Nanobody design against a PemK-like protein

The target is a PemK-like protein from a Vulcanimicrobiota bacterium.

Target sequence: MTPGSIVVVDWRDALPESGEPSKQRPAVVVGRGDLFHGDFGYLLVVPLTGDAAMCIAEASVEVPPTRENYCSKRCYALSWNVQSVPKRRVRATEARVTAAELKAIRDQIARLVER

Starting nanobody, numbered sequentially along the chain: EVQLVESGGGLVQAGGSLRLSCAASGRTDSTDQMGWFRQAPGKERTFVARIILSNGETYYADSVKGRFTISRDNAKNTVYLQMNSLKPEDTAIYYCAALNFDPDNWGTIYWGQGTQVTVSS

This is the structural model for those sequences.
């Protein structure tokens, strides 16, 4: 799993007694490969969604369907919702965002936490 | 769960054609795409073609553009791969896949058993 990969994260956010299944949601790997490597047990990711209402200007990147990303409709990478996740909750896929999209996401994250 | 039944593989001379079929059954209501992948001996499985079931959009690997065509029969939950101008490098096990890549309901990929395609020179 390298930067720009789309992965599936199991965010087990359903209430146990509700009968709802665990939610598996796609995310883009954005953490530096030289920092999030080997035995380090976490990845830094940005969620993907189809819900445009989750977007914040200059903190979300539009990800239209491409051959490489396997999206079936327009998606949004939510840079404002960058988070660390344990690798054991992550399943790799063959899907990727473009290099330009990865750069845009990383640039947004950098602006969110510093000048 | 989705079951996939593949057919149409075989041995063919270079320059020839084959048509693969894949029928999906079971819980297909969460499937938003179907497609074909292939695995040559000693190599990883690679993308060949896929079709988005809601709107018919298609995507192809560069190595097969212009030679292969994916199509569907909505009434039968069946997709086809028409393979023309076959080359020896097209020799592989071809796997049908049923996919859900909707970001609000991203689920599992279901694989068929695979069908062998062998292209002799």
């Amino acid at each position: 799993m390298t930067p720009g990969s789309i992965v599936v994260v199991d965010w087990r956010d359903a209430l146990p007694e509700s009968g709802e299944p665990s939610k598996q949601r796609p995310a883009v790997v954005v953490g530096r490969g030289d920092l999030f490597h080997g035995d380090f047990g976490y990845l830094l990711v940005v969620p993907l969604t189809g819900d445009a209402a989750m977007c914040i200007a200059e903190a979300s990147v539009e990800v239209p369907p491409t051959r490489e990303n396997y999206c079936s409709k327009r998606c949004y990478a939510l840079s404002w919702n960058v988070q660390s996740v344990p690798k054991r909750r992550v399943r790799a896929t063959e899907a990727r965002v473009t290099a330009a999209e990865l750069k845009a996401i990383r640039d947004q994250i950098a602006r969110l936490v510093e000048r | 769960e989705v079951q996939l039944v593949e057919s149409g593989g075989g041995l063919v001379q270079a320059g020839g054609s084959l048509r693969l079929s894949c029928a999906a059954s079971g819980r297909t209501d969460s499937t938003d795409q179907m497609g074909w992948f292939r695995q040559a001996p000693g190599k990883e499985r690679t993308f060949v073609a896929r079709i988005i079931l809601s709107n018919g959009e298609t995507y192809y690997a560069d190595s097969v553009k212009g030679r292969f065509t994916i199509s569907r029969d909505n009434a039968k939950n069946t997709v086809y791969l028409q393979m023309n101008s076959l080359k020896p490098e097209d020799t592989a096990i071809y796997y049908c896949a049923a996919l859900n890549f909707d970001p609000d309901n991203w689920g599992t990929i279901y694989w068929g058993q695979g069908t062998q395609v062998t292209v002799s020179s």

All structures and outcomes here are model predictions, and none has been checked by experiment.

Trial 1. We begin with W106Y, in the binder's CDR3, and the calculation disfavors it. Trp106 rests on a nonpolar patch formed by the target's Ile6, Val8 and Pro26. With tyrosine there, the model finds no reliable binding arrangement. Possibly the hydroxyl is poorly accommodated on such a greasy surface. The starting design remains the parent sequence.

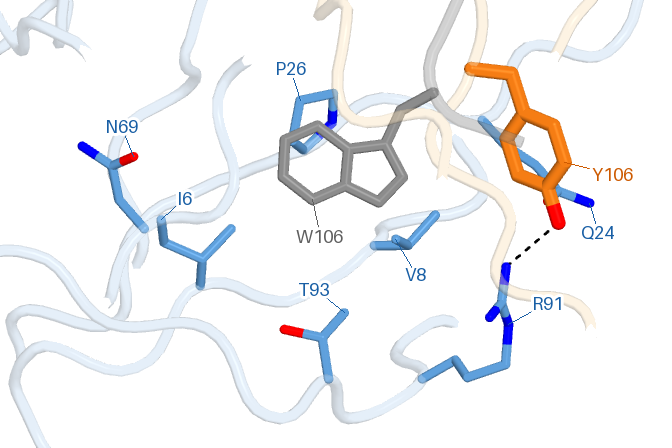
W106Y near target Ile6, Val8 and Pro26, with the old side chain in gray, the new one in orange and target residues in blue. Here and below, any dashes link polar atoms that lie close in one sampled model; the description keeps to bonds found in a majority of the models.

Trial 2. R50S, in CDR2, is predicted to diminish binding greatly. The binder's Arg50 hydrogen-bonds to the backbone of target Thr66 and Arg67 and lies against Tyr70. Serine is probably too short to reach that loop, and the complex can no longer be modelled with confidence.

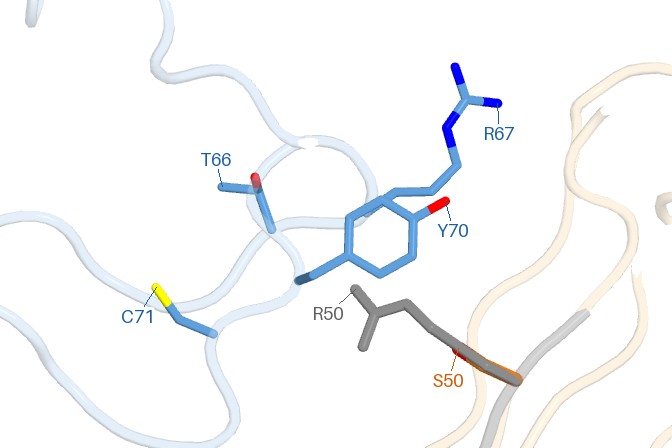
R50S, laid onto the parent's pose, beside target Thr66, Arg67 and Tyr70.

Trial 3. The replacement D104V, in CDR3, is far inferior by the score. Asp104 forms a salt bridge with the target's Lys73 and hydrogen bonds with Thr49 and the Gly50 backbone. A valine side chain can offer none of these, which may be why no dependable pose emerges.

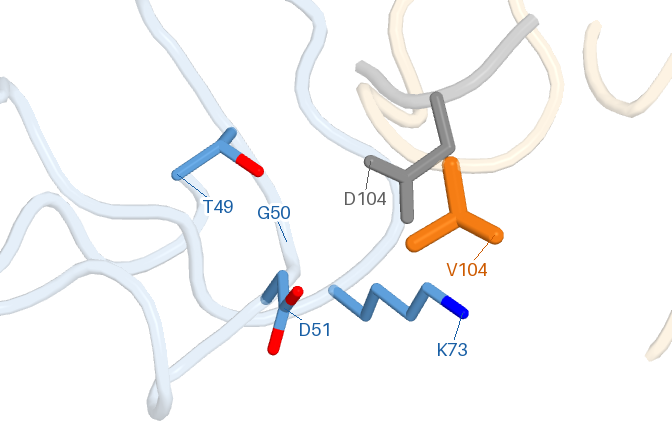
D104V with target Thr49, Gly50 and Lys73.

Trial 4. With P103M, one position earlier in CDR3, the nanobody is predicted to bind more tightly. Proline touches the target's Thr49, Lys73 and Cys75. Methionine keeps Thr49 and Cys75, leaves Lys73, and reaches Pro26 and Leu48, so its flexible, nonpolar chain seems to fill a hydrophobic site more fully.

Its neighbors adjust too. The binder's Leu99 now meets target Tyr70, while Trp106 gains contact with Cys71 and a backbone hydrogen bond to Arg91. In exchange, binder Asp102 loses a salt bridge to Lys73, and Asp104 loses both hydrogen bonds. This variant becomes the parent sequence.

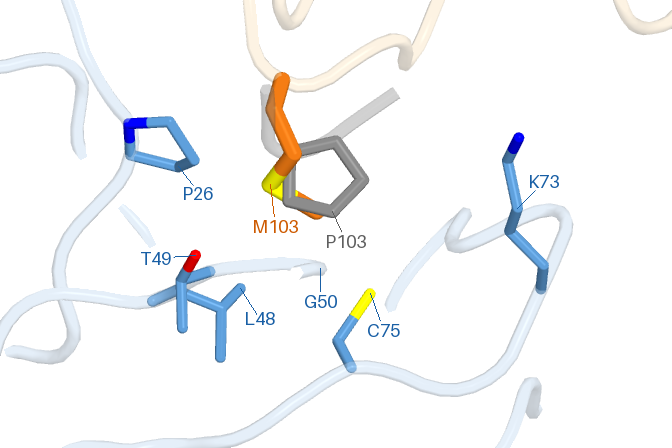
P103M among target Pro26, Leu48, Thr49, Lys73 and Cys75.

Trial 5. Q33W/Y59T/W106K changes all three CDRs, and it is strongly disfavored by the calculation. In the parent sequence, Gln33 hydrogen-bonds to the backbone of target Tyr70, Tyr59 lies on Thr66 and Arg67, and Trp106 covers the nonpolar patch. The variant yields no credible complex. A charged lysine looks ill suited to that patch, but we cannot apportion blame among three simultaneous replacements.

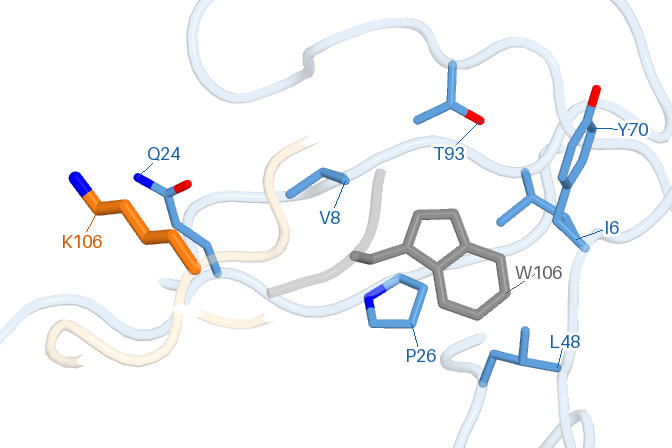
W106K, laid onto the parent's pose, near target Ile6, Val8 and Pro26.

Trial 6. For R50G, back in CDR2, the prediction is much weaker binding. Glycine has no side chain to supply the arginine's hydrogen bonds to the target backbone, or its packing on Arg67 and Tyr70, and it may also loosen the binder locally. As with serine, the placement of the nanobody becomes uncertain.

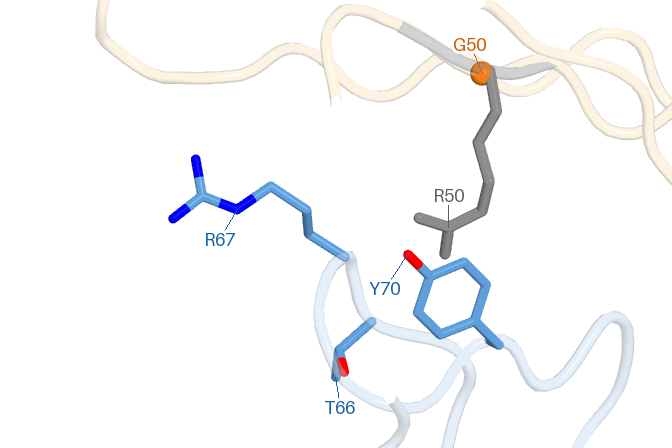
R50G, laid onto the parent's pose, beside target Thr66, Arg67 and Tyr70.

Trial 7. I52D, also in CDR2, is predicted to diminish binding severely. Ile52 sits against the target's Ser72, and with aspartate the model cannot settle on a pose. One plausible reading is that a nonpolar contact gives way to a charge that is costly to shield from water.

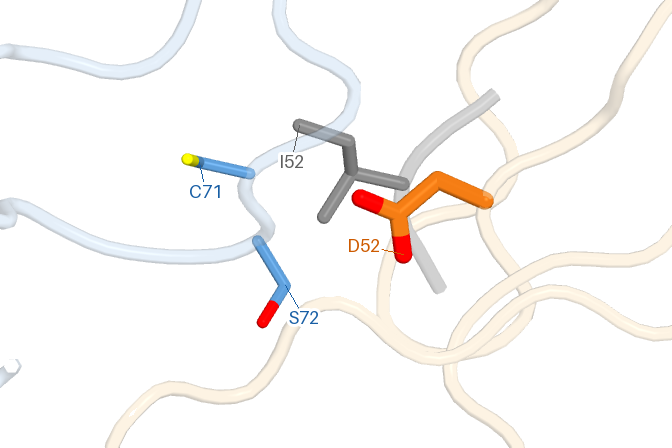
I52D next to target Cys71 and Ser72.

Trial 8. Now we try W106F, which is superior by the score. Phenylalanine retains the tryptophan's contacts with target Ile6, Val8 and Pro26, along with the backbone hydrogen bond to Arg91. It gives up Cys71 and picks up Thr93 and Ala95. A compact, wholly nonpolar ring apparently sits well here.

Tyrosine differs only by a hydroxyl, although it was tried before Met103 was present, so that comparison is imperfect. We carry Phe106 forward with Met103.

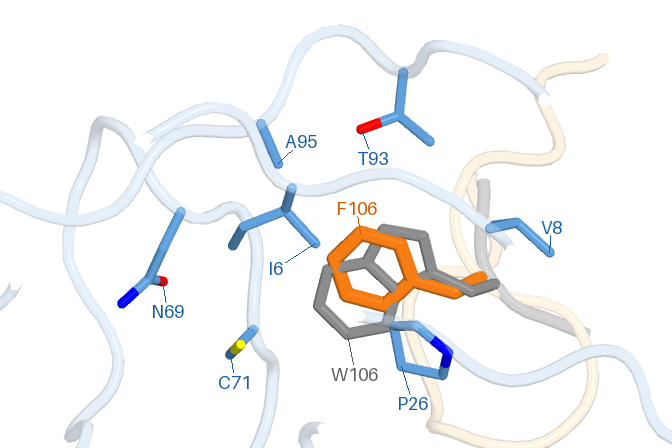
W106F with target Ile6, Val8, Pro26, Thr93 and Ala95.

Trial 9. S54E/Y59F/F101Y, with two replacements in CDR2 and one in CDR3, is predicted to boost binding. Ser54 has no consistent partner, and Glu54 only grazes the target's Lys73. Phe59 keeps the tyrosine's contacts with Thr66 and Arg67 and adds Pro65. Tyr101 lies against target Tyr70, just as phenylalanine does. Elsewhere, binder Gln33 gains contact with Ser72, and Leu99 loses Tyr70.

The extra packing on Pro65 could help, but no replacement is isolated, so the credit belongs to the set. All three enter the parent sequence.

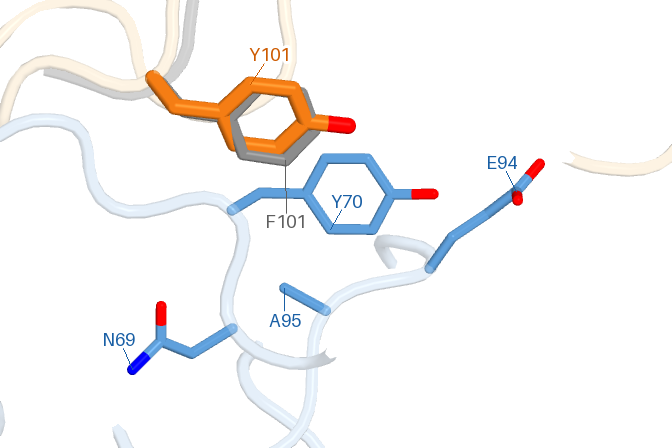
F101Y near target Asn69, Tyr70, Glu94 and Ala95.

Trial 10. The calculation strongly disfavors Y101K. The binder's ring at this CDR3 position leans on target Tyr70, whereas lysine finds no lasting partner. Binder Leu99 and Phe106 now touch Tyr70, and Arg50 gains a hydrogen bond to the Cys71 backbone, but Arg50 loses its packing on Arg67 and Phe106 loses Thr93. The new contacts apparently cannot substitute for a well-seated ring.

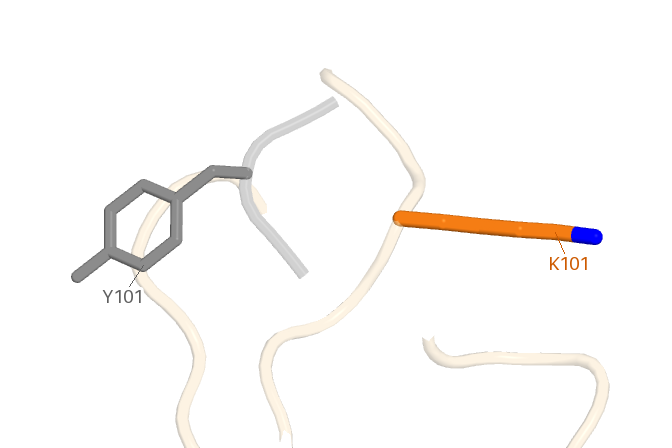
Y101K, with the old binder laid onto the new pose and no target residue near enough to be drawn.

Trial 11. With F59R, the nanobody is predicted to bind far more weakly. Phe59 in CDR2 spans the target's Pro65, Thr66 and Arg67. Arginine would remove the ring and bring a positive charge close to Arg67, and either could explain why no convincing complex is found.

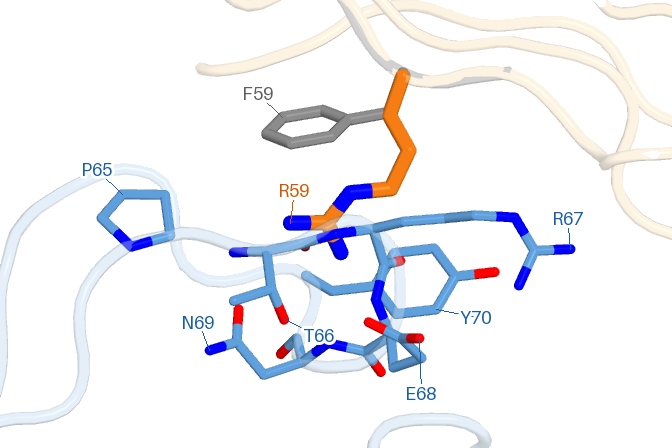
F59R, laid onto the parent's pose, beside target Pro65, Thr66 and Arg67.

Trial 12. Y101W comes out far inferior by the score. Tryptophan keeps the contact with target Tyr70 and adds Ile6, Cys71 and Thr93. However, the binder's Arg50 loses both its packing on Arg67 and its hydrogen bond to that residue's backbone, bonding to the Cys71 backbone instead. The larger ring may be pushing the interface out of register, so touching more residues need not make a better design.

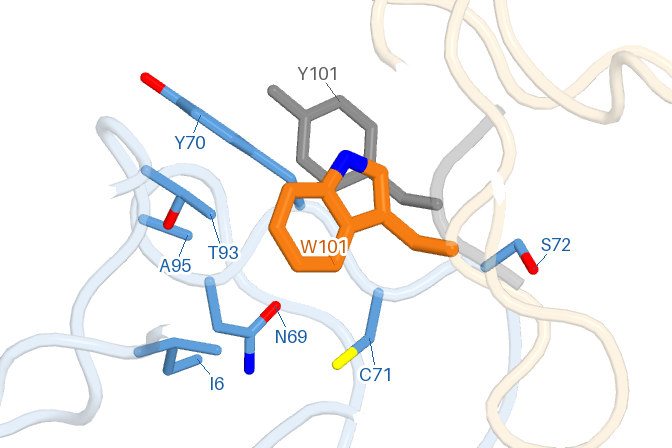
Y101W among target Ile6, Tyr70, Cys71 and Thr93.

Trial 13. In CDR1, D32K is predicted to diminish binding sharply. Asp32 both packs against and hydrogen-bonds to the target's Ser72, while lysine merely brushes it. Binder Arg50 again loses its hydrogen bond and packing at Arg67. This suggests that the short carboxylate helps hold the wider interface in position.

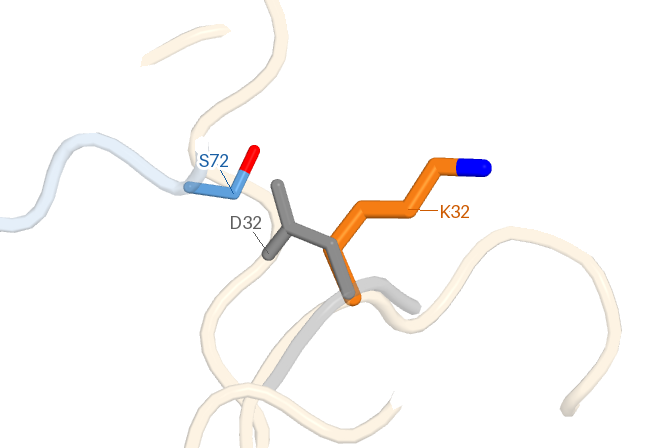
D32K beside target Ser72.

Trial 14. E54D leaves predicted binding essentially unchanged. Both glutamate and aspartate at this CDR2 position make only glancing contact with the target's Lys73. The charge is conserved, and length seems to matter little at the rim of the interface. The parent sequence keeps Glu54.

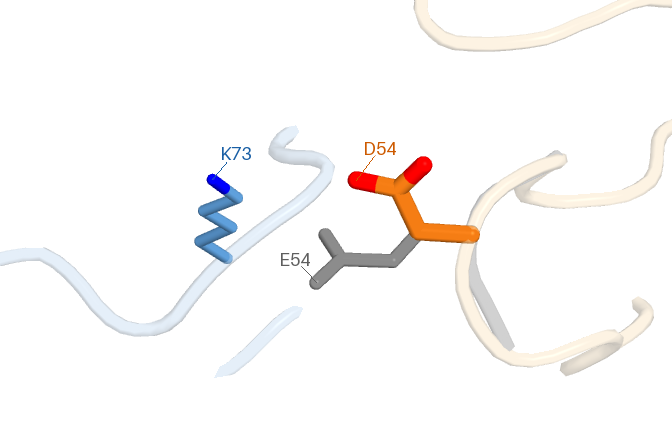
E54D near target Lys73.

Trial 15. R50L is heavily disfavored by the calculation. Leucine offers more bulk than serine or glycine, yet it too gives no trustworthy pose. All three lack the arginine's long reach and guanidinium group, so its hydrogen bonds to the backbone of target Thr66 and Arg67 are probably what they fail to replace.

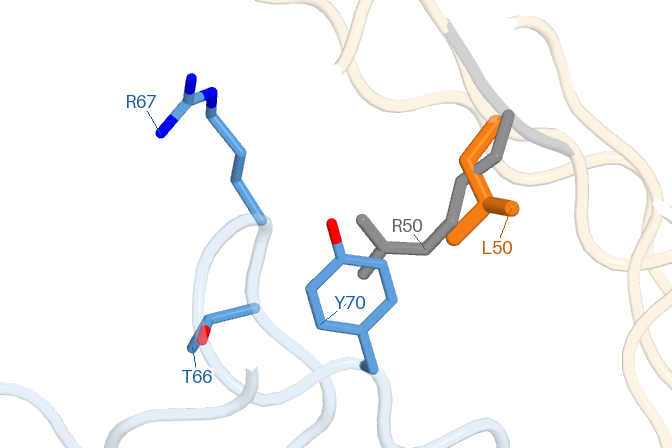
R50L, laid onto the parent's pose, beside target Thr66, Arg67 and Tyr70.

Trial 16. The M103F variant is predicted to bind more weakly. Phenylalanine keeps all of the methionine's partners, target Pro26, Leu48, Thr49 and Cys75, and adds Gly50 and Lys73. The contacts alone do not explain the decline, though a rigid ring may fit less comfortably than a flexible chain. Met103 stays.

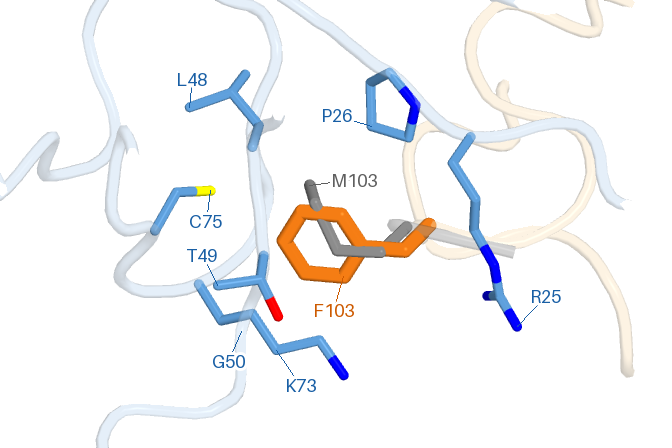
M103F with target Pro26, Leu48, Thr49, Gly50, Lys73 and Cys75.

Trial 17. With D32Y, the score judges the design far inferior. Tyrosine loses the aspartate's hydrogen bond and scarcely reaches target Ser72, and binder Arg50 lets go of Arg67. The same pattern appears with lysine, which points to the loss of aspartate, or to added bulk, more than to positive charge.

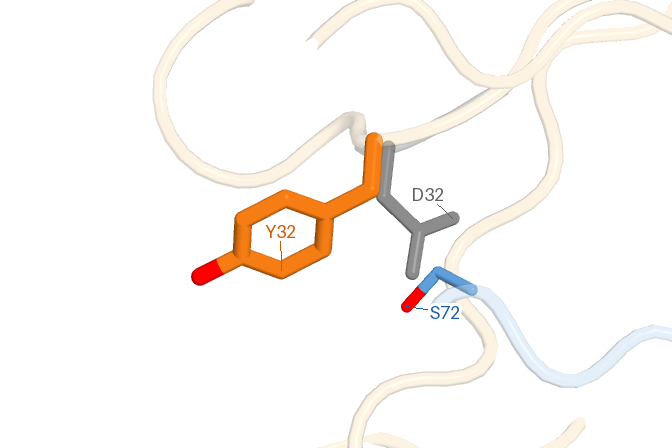
D32Y beside target Ser72.

The best design overall is the one from trial 9, carrying S54E/Y59F/F101Y/P103M/W106F. It is predicted to bind far more tightly than the starting nanobody, and its interface is modelled with confidence.

Final sequence: EVQLVESGGGLVQAGGSLRLSCAASGRTDSTDQMGWFRQAPGKERTFVARIILENGETFYADSVKGRFTISRDNAKNTVYLQMNSLKPEDTAIYYCAALNYDMDNFGTIYWGQGTQVTVSS

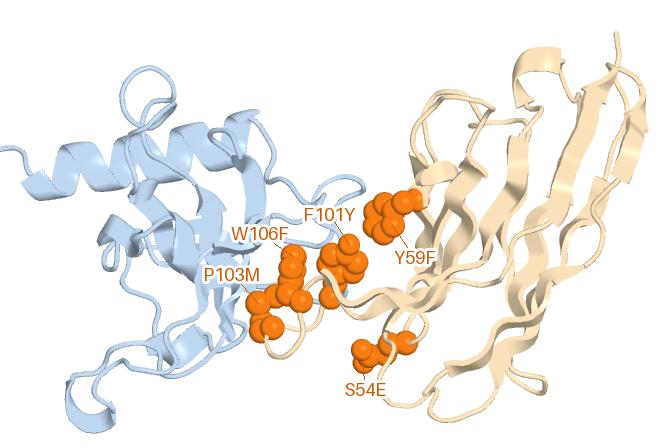
The final complex, with the target in pale blue, the binder in pale orange and side chains that differ from the start as orange spheres.

So what does this target want? Along its loop from Pro65 to Ser72, the predictions favor precisely placed polar groups. Binder Arg50 bonds to the backbone of Thr66 and Arg67, Asp32 bonds to Ser72, and Gln33, never varied alone, bonds to the Tyr70 backbone. Around them, the favored design has nonpolar Ile52 against Pro65 and Ser72, and single aromatic rings at binder positions 59 and 101, covering Pro65 to Arg67 and Tyr70, respectively.

On the target's strands, the predictions favor hydrophobic side chains of the right shape: flexible Met103 against Pro26, Leu48, Thr49 and Cys75, and compact Phe106 on Ile6, Val8 and Pro26. Between these two, they prefer aspartate to valine at binder position 104, which in the final model forms a salt bridge with target Arg25. Peripheral position 54 accepts either acidic residue.

The predictions argue against giving up the binder's Arg50 or Asp32, putting charge at 52, 59 or 101, using tyrosine at 106, and installing tryptophan at 101 or phenylalanine at 103. They favor a snug hydrophobic fit that leaves the hydrogen bonds to the target's loop undisturbed.